# A nanobody against a Chloroflexota response regulator

## The starting interface

The starting design is a 122-residue nanobody that meets its target, a response regulator transcription factor from Chloroflexota, through its framework and CDR loops. All structures and binding effects here come from computation, not experiment.

Target sequence: MPDTKSQPESKVIQENTDSECESLSNRESEILDQLSCGTSNKTIADSLGITINTVEKHLTNIYKKLKVKSRMEAVLRWMKR

Starting nanobody: QVQLVESGGGVVQAGGSLRLSCAASGSISGYDVLAWYRQAPGNVRRLVAAIETSDGDTNYEDSVRGRFTISRDNAENTVSLQMNSLKPEDTAIYYCNVYRSIGDGGGDEQSWGQGTQVTVSS

Here is the predicted structure of the unmutated complex.
Amino acid sequence: MPDTKSQPESKVIQENTDSECESLSNRESEILDQLSCGTSNKTIADSLGITINTVEKHLTNIYKKLKVKSRMEAVLRWMKR
Amino acid sequence: QVQLVESGGGVVQAGGSLRLSCAASGSISGYDVLAWYRQAPGNVRRLVAAIETSDGDTNYEDSVRGRFTISRDNAENTVSLQMNSLKPEDTAIYYCNVYRSIGDGGGDEQSWGQGTQVTVSS
């Protein structure tokens, strides 16, 4: 980017200069909010009525969407948005 | 797994300052993120401030930005939180946390201290 041109754009599939959260689902956003509390995967699973394995699958998708490699990187990226 | 002990909490008047310290039993440079959380009465624990060990980048909850400063000392294995312009709303138990990722897909390791009480009176 700038890129040379600074624009953008923000409506195409390309990303971004200022968009931190691309296309998170509602469930993914709920999980991220709980991650920011230091909550374990088990507690997240219990809170949402799903399995720990399902939480882990959501986390994998969240990490891909946010372009991060760990839960705390996800939390910090989420805080900076 | 490192053990963490917080200190520096206490009772202070609104507008005052406190400095919290967190002593680790071993090296903190092996962790990816060092952080302070707090839990106010009747609420869930929430992240207050974090520092990434790789580049020293810091992050703060909006309500404390500009008033609190997280720092670390790798030689002394300590994490500190300087809290200025304290408000009654900052009353909480403050917890030190160290975090590192282990493997892909959400594996991680973290340690928590026992917490130190901060009470800000009007």

Numbering runs sequentially along each chain, not by an antibody scheme. Framework residues Tyr37, Arg46, Leu47 and Trp112 lie against the target's Ser36 to Gly38 stretch and Met79. CDR1 and CDR2 cover the target helix bearing Met72, Leu76 and Lys80, while CDR3 reaches target Arg71. Each round mutates the parent, the best nanobody so far.

## CDR2 and CDR3 along the Met72 helix

Q: Binder Asn59 in CDR2 touches target Leu76 and Lys80, while Ser101 in CDR3 grazes target Ser70. Does Asn59Phe/Ser101Tyr cost any binding?

A: No, predicted binding improves, and this becomes the parent. Phe59 adds target Met79, and Tyr101 rests against target Lys69 and Ser70. The rings probably bury more surface, though either could supply the gain.

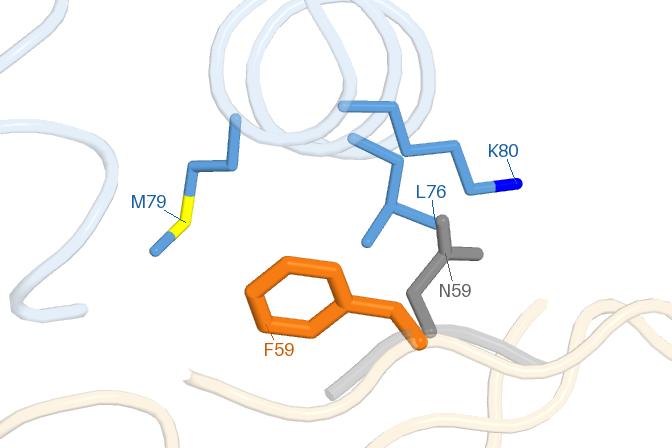
Asn59Phe beside target Leu76, Met79 and Lys80, with the old side chain gray, the new one orange and target residues blue. Dashes in these pictures mark polar contacts in a single prediction; some don't hold up in repeat predictions, and the text doesn't count them.

Q: Binder Glu52 touches target Leu76 and pairs with Lys80; Tyr99 contacts target Ser70 to Met72, hydrogen-bonding to Arg71's backbone. Is Glu52Trp/Tyr99Asn a worse binder than the parent?

A: Yes, it is predicted to bind worse. The pose shifts, with Trp52 against target Met72 and Leu76 and Asn99 only brushing Arg71. The lost polar interactions may outweigh the new packing.

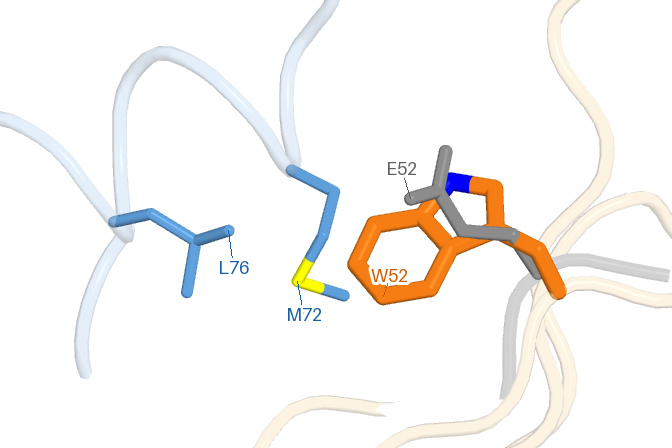
Glu52Trp near target Met72 and Leu76, with the old binder overlaid on the new pose.

Q: Binder Asp57 forms a salt bridge with target Lys80, and Tyr101 touches target Lys69 and Ser70. What is the verdict on Asp57Trp/Tyr101Trp?

A: Strongly detrimental in the prediction. No reliable pose emerges, so contacts cannot explain the drop.

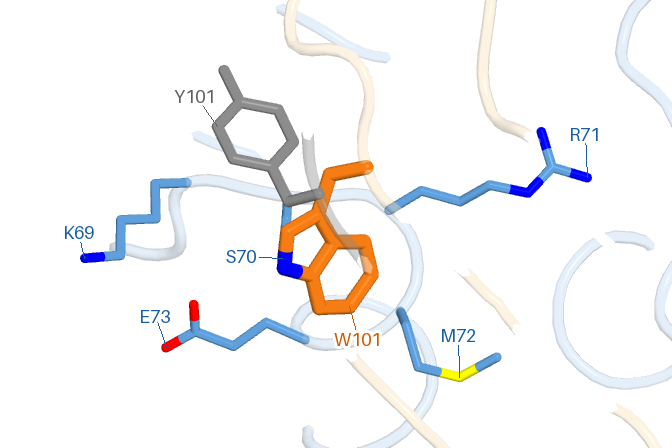
Tyr101Trp with target Lys69 through Glu73.

Q: Binder Thr58 skims target Lys80, while Phe59 covers target Leu76, Met79 and Lys80. Is Thr58Glu/Phe59Val a favourable change?

A: No, it is computed to be unfavourable. Glu58 finds no lasting partner, and Tyr99 loses its hydrogen bond. Val59 keeps the same neighbours but, being smaller, may cover them less well.

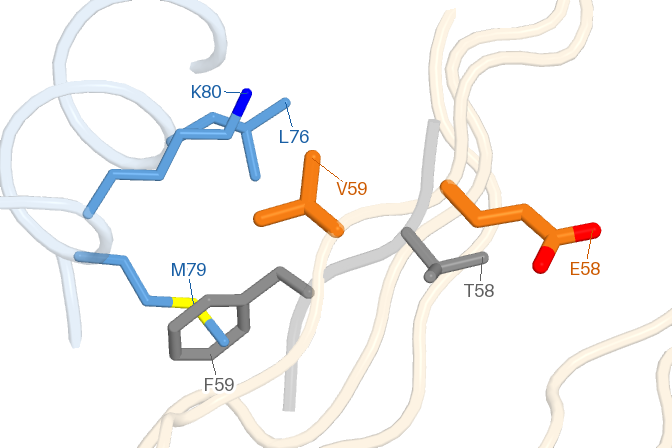
Phe59Val and Thr58Glu near target Leu76, Met79 and Lys80.

## CDR3 and the surface around Ser40

Q: Neither binder Ile28 in CDR1 nor Gly107 in CDR3 holds a steady target contact. Does Ile28Leu/Gly107Asp cost any binding?

A: No, it brings a large predicted gain and becomes the parent. Asp107 meets target Lys42 and Ile52, while Leu28 stays out of contact. The pose shifts: Phe59 now faces target Met72, Glu73 and Leu76, and Asp108 moves from target Arg71 to the Ser40 to Lys42 stretch. An acid near a lysine plausibly helps, but so may the whole rearrangement.

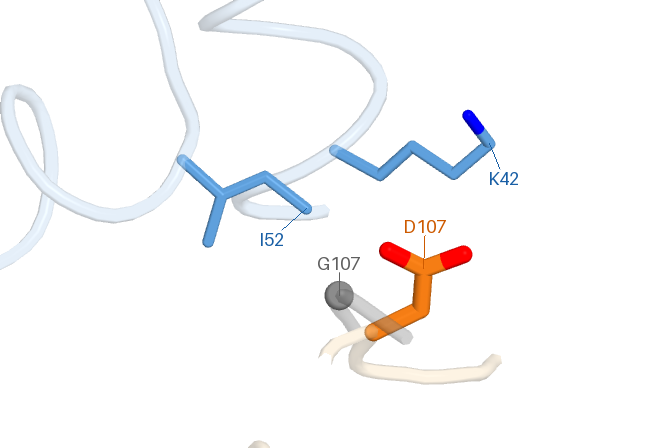
Gly107Asp near target Lys42 and Ile52, with the old binder overlaid on the new pose.

Q: Binder Phe59 occupies that new site, and Asp108 touches target Ser40 and Asn41, hydrogen-bonding to the backbone of Asn41 and Lys42. Does Phe59Ile/Asp108Thr bind worse than the parent?

A: Yes, far worse by prediction. Ile59 retains target Met72 and Leu76, but Thr108 sits against target Arg71 without the backbone bonds. A carboxylate accepts hydrogen bonds from backbone NH groups well, so its removal is a likely cause.

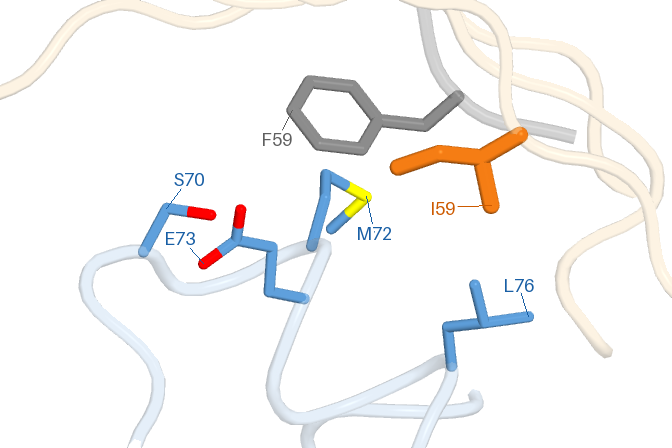
Phe59Ile among target Ser70, Met72, Glu73 and Leu76.

Q: Binder Tyr99 touches target Ser40 and hydrogen-bonds to Arg71, while Asp108 holds the target backbone. What is the verdict on Tyr99Ser/Asp108Tyr?

A: Highly detrimental to modelled binding. Ser99 loses contact, and Tyr108 leans on target Arg71. Serine is probably too short to replace the ring, and tyrosine does not reproduce aspartate's bonds.

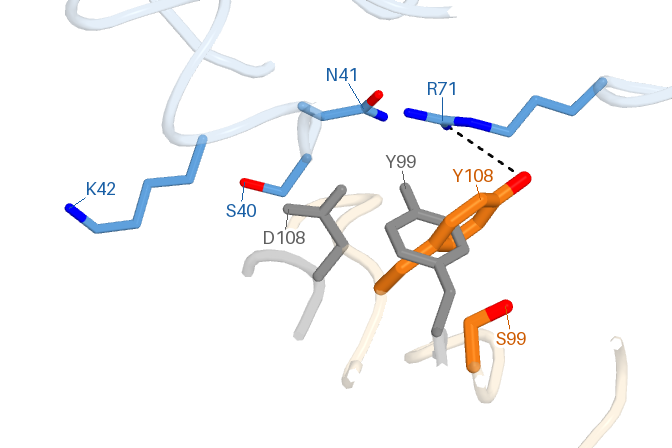
Asp108Tyr and Tyr99Ser near target Ser40, Asn41, Lys42 and Arg71.

Q: Binder Tyr101 lies against target Arg71, and Ile102 just reaches target Glu56. Would Tyr101Arg/Ile102Leu favour binding?

A: It is predicted to be neutral, so the parent stays. Arg101 forms a salt bridge with target Glu56, and Leu102 has no stable contact. The charge pair may merely offset the lost ring packing.

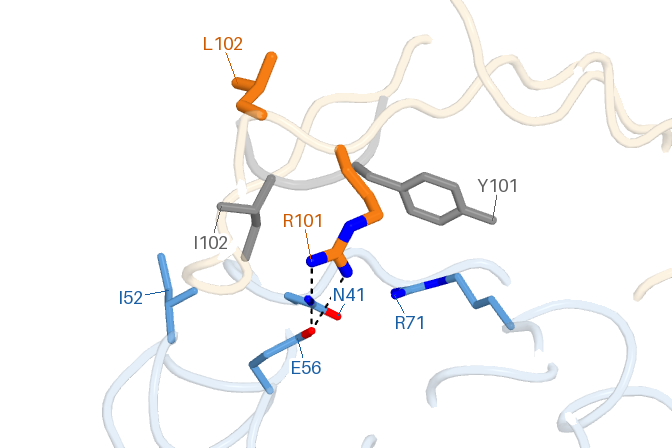
Tyr101Arg and Ile102Leu with target Asn41, Ile52, Glu56 and Arg71.

Q: Binder Tyr99 spans target Ser40 and Arg71, and Asp107 adjoins target Lys42 and Ile52. Is there a binding cost to Tyr99His/Asp107His?

A: Yes, a large predicted loss. His99 keeps only target Ser40, and His107 only target Ile52. Histidine lacks tyrosine's reach and aspartate's charge, which may explain why both basic partners are released.

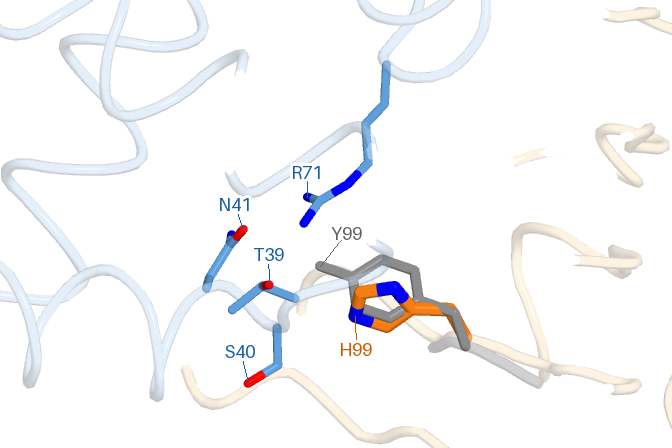
Tyr99His near target Thr39, Ser40, Asn41 and Arg71.

Q: Binder Asp108 bonds to the target backbone at Asn41 and Lys42, and Gln110 does so at Gly38 and Ser40. Is Asp108Leu/Gln110Leu a poorer binder than the parent?

A: Yes, much poorer in the model. Leu108 touches target Arg71 and Leu110 target Ser40. Leucine side chains cannot hydrogen-bond, which probably leaves this polar stretch unsatisfied.

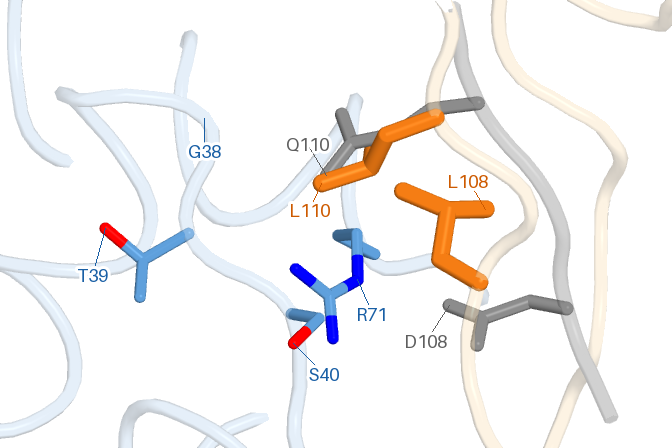
Asp108Leu and Gln110Leu near target Gly38, Thr39, Ser40 and Arg71, with the old binder overlaid on the new pose.

## Contacts around Met72, Lys42 and Glu56

Q: Binder Phe59 contacts target Met72, Glu73 and Leu76, while Ile102 grazes target Glu56. What is the verdict on Phe59Leu/Ile102His?

A: Beneficial for predicted binding, and this becomes the parent. Leu59 keeps target Met72 and Glu73, and His102 has no steady partner. Some contacts elsewhere disappear, while Tyr101 and the backbones of Asp104 and Gly105 now engage target Glu56. The mutated residues' own contacts do not explain the gain.

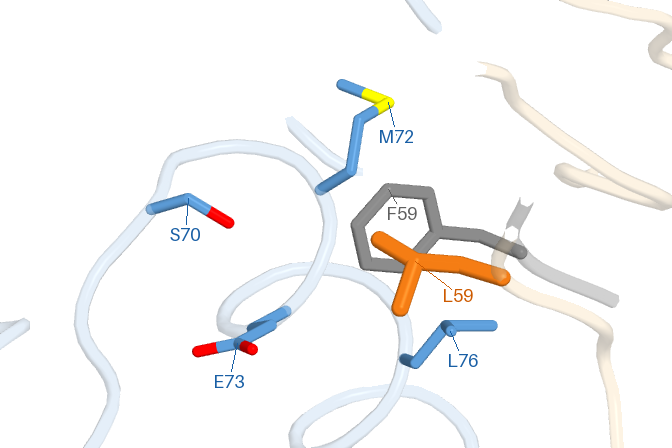
Phe59Leu among target Ser70, Met72, Glu73 and Leu76.

Q: Binder Glu52 hydrogen-bonds to target Ser70 near the like-charged Glu73, and Asp108 still grips the target backbone. Is Glu52Tyr/Asp108Trp favourable?

A: No, it is predicted to be very unfavourable. Tyr52 keeps the hydrogen bond and adds target Met72, but Trp108 only touches target Asn41, and Tyr99's bond to target Arg71 breaks. Disruption of CDR3 probably outweighs any relief of charge repulsion.

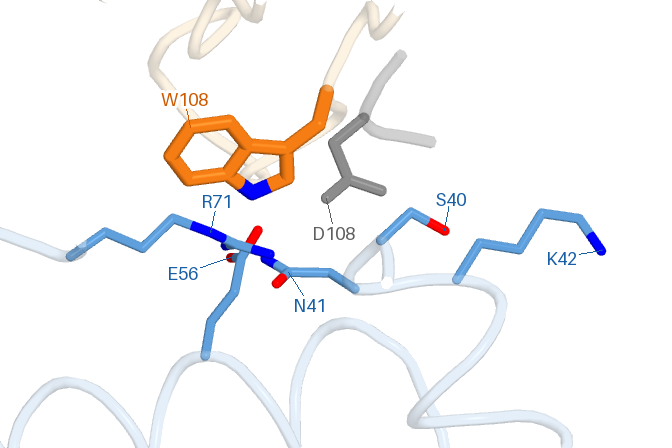
Asp108Trp with target Ser40, Asn41, Lys42, Glu56 and Arg71.

Q: Binder Gly105 bonds through its backbone to target Glu56, and Asp107 forms a salt bridge with target Lys42. Does Gly105Asn/Asp107Ser cost any binding?

A: No, predicted binding roughly holds, and the parent is kept. Asn105 loses contact, and Ser107 only skims target Lys42 and Ile52. The salt bridge and these Glu56 contacts therefore seem dispensable here, which cautions against crediting the earlier gain to Asp107's charge alone.

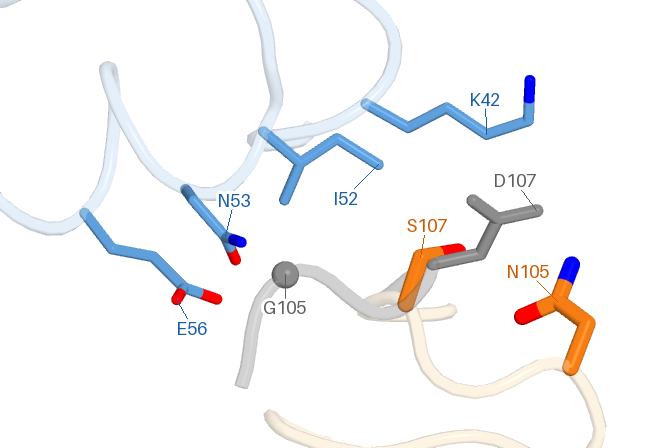
Asp107Ser and Gly105Asn near target Lys42, Ile52, Asn53 and Glu56.

Q: Binder Gly106 brushes target Ile52 and Glu56, while Asp108 sits against target Ser40 to Lys42. Does Gly106Arg/Asp108Pro bind worse than the parent?

A: Yes, it is expected to bind far worse, and the model cannot place it with confidence. Exchanging a flexible glycine and adding a rigid proline might distort the loop, but no contacts are available to confirm this.

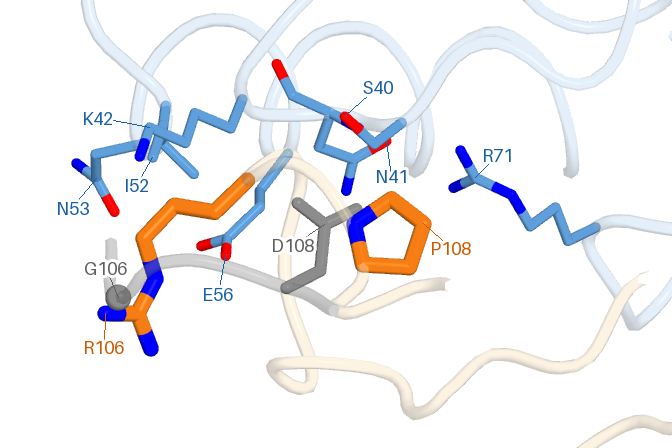
Asp108Pro and Gly106Arg near target Ser40 to Lys42, Ile52, Glu56 and Arg71, with the variant overlaid on the parent's pose.

Q: Binder Tyr99 hydrogen-bonds to target Arg71, and Asp108 to the backbone of target Asn41 and Lys42. What is the verdict on Tyr99His/Asp108Gln?

A: Detrimental, as computed. His99 touches target Ser40 instead, and Gln108 has no lasting contact. Polarity alone seems insufficient; aspartate's length and charge may both matter.

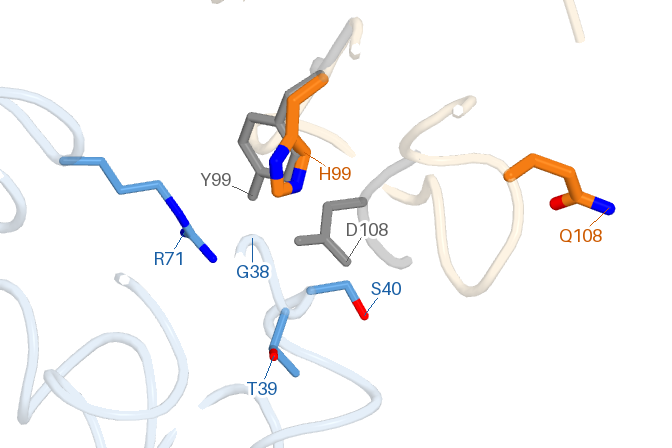
Asp108Gln and Tyr99His near target Gly38, Thr39, Ser40 and Arg71, with the old binder overlaid on the new pose.

Q: Binder Leu59 rests on target Met72 and Glu73, and Gly106 lightly meets target Ile52 and Glu56. Is Leu59Lys/Gly106Lys a favourable change?

A: No, predicted binding falls sharply. Lys59 lies by target Leu76, Met79 and Lys80, where like charges probably repel. Lys106 finds no partner, and CDR3 loses contacts with target Glu56 and Lys42.

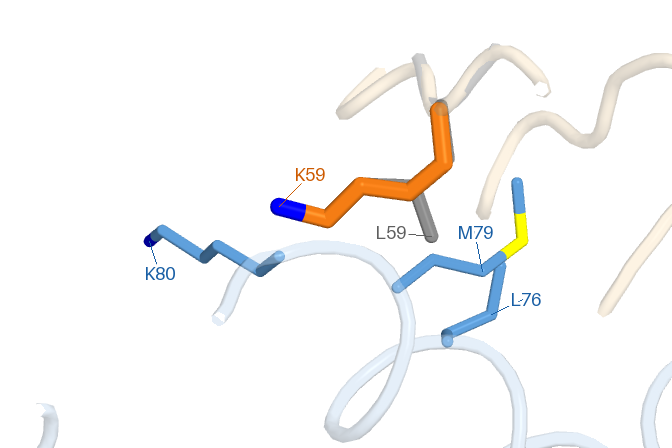
Leu59Lys near target Leu76, Met79 and Lys80, with the old binder overlaid on the new pose.

## What the target wants

The best design carries Ile28Leu/Asn59Leu/Ser101Tyr/Ile102His/Gly107Asp. It is predicted to bind far better than the start, with a confidently modelled interface.

Final nanobody: QVQLVESGGGVVQAGGSLRLSCAASGSLSGYDVLAWYRQAPGNVRRLVAAIETSDGDTLYEDSVRGRFTISRDNAENTVSLQMNSLKPEDTAIYYCNVYRYHGDGGDDEQSWGQGTQVTVSS

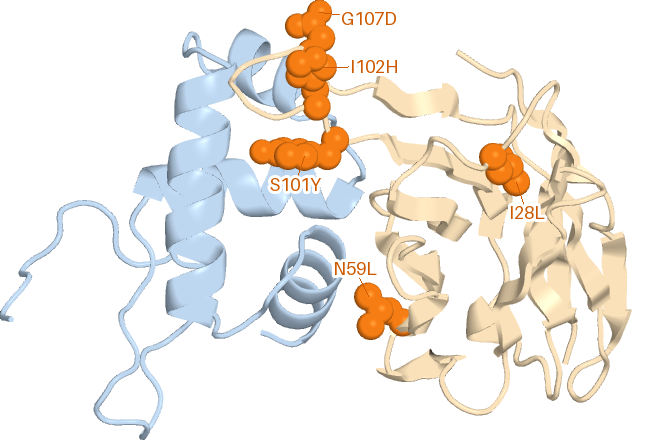
The final complex, with the target pale blue, the binder pale orange and side chains that differ from the start as orange spheres.

The predictions favor Asp108 against the backbone of target Asn41 and Lys42, and Tyr99 reaching target Arg71. Every variant replacing either fares worse, although each also carries a second mutation. Binder position 59 suits a nonpolar side chain, leucine or phenylalanine, near target Met72, alongside Leu47 over target Met72, Val75 and Leu76. Framework Tyr37, Val44, Arg45 and Trp112, with CDR3's Gln110, hold target Cys37 and Gly38, while Asp62 pairs with target Lys80.

Binder positions 101 and 107 look more tolerant, accepting tyrosine or arginine and aspartate or serine, respectively. With the same caution about paired mutations, the predictions argue against valine, isoleucine or lysine at 59, large aromatics at 52, long basic side chains at 106, and nonpolar replacements where CDR3 hydrogen-bonds to the target backbone.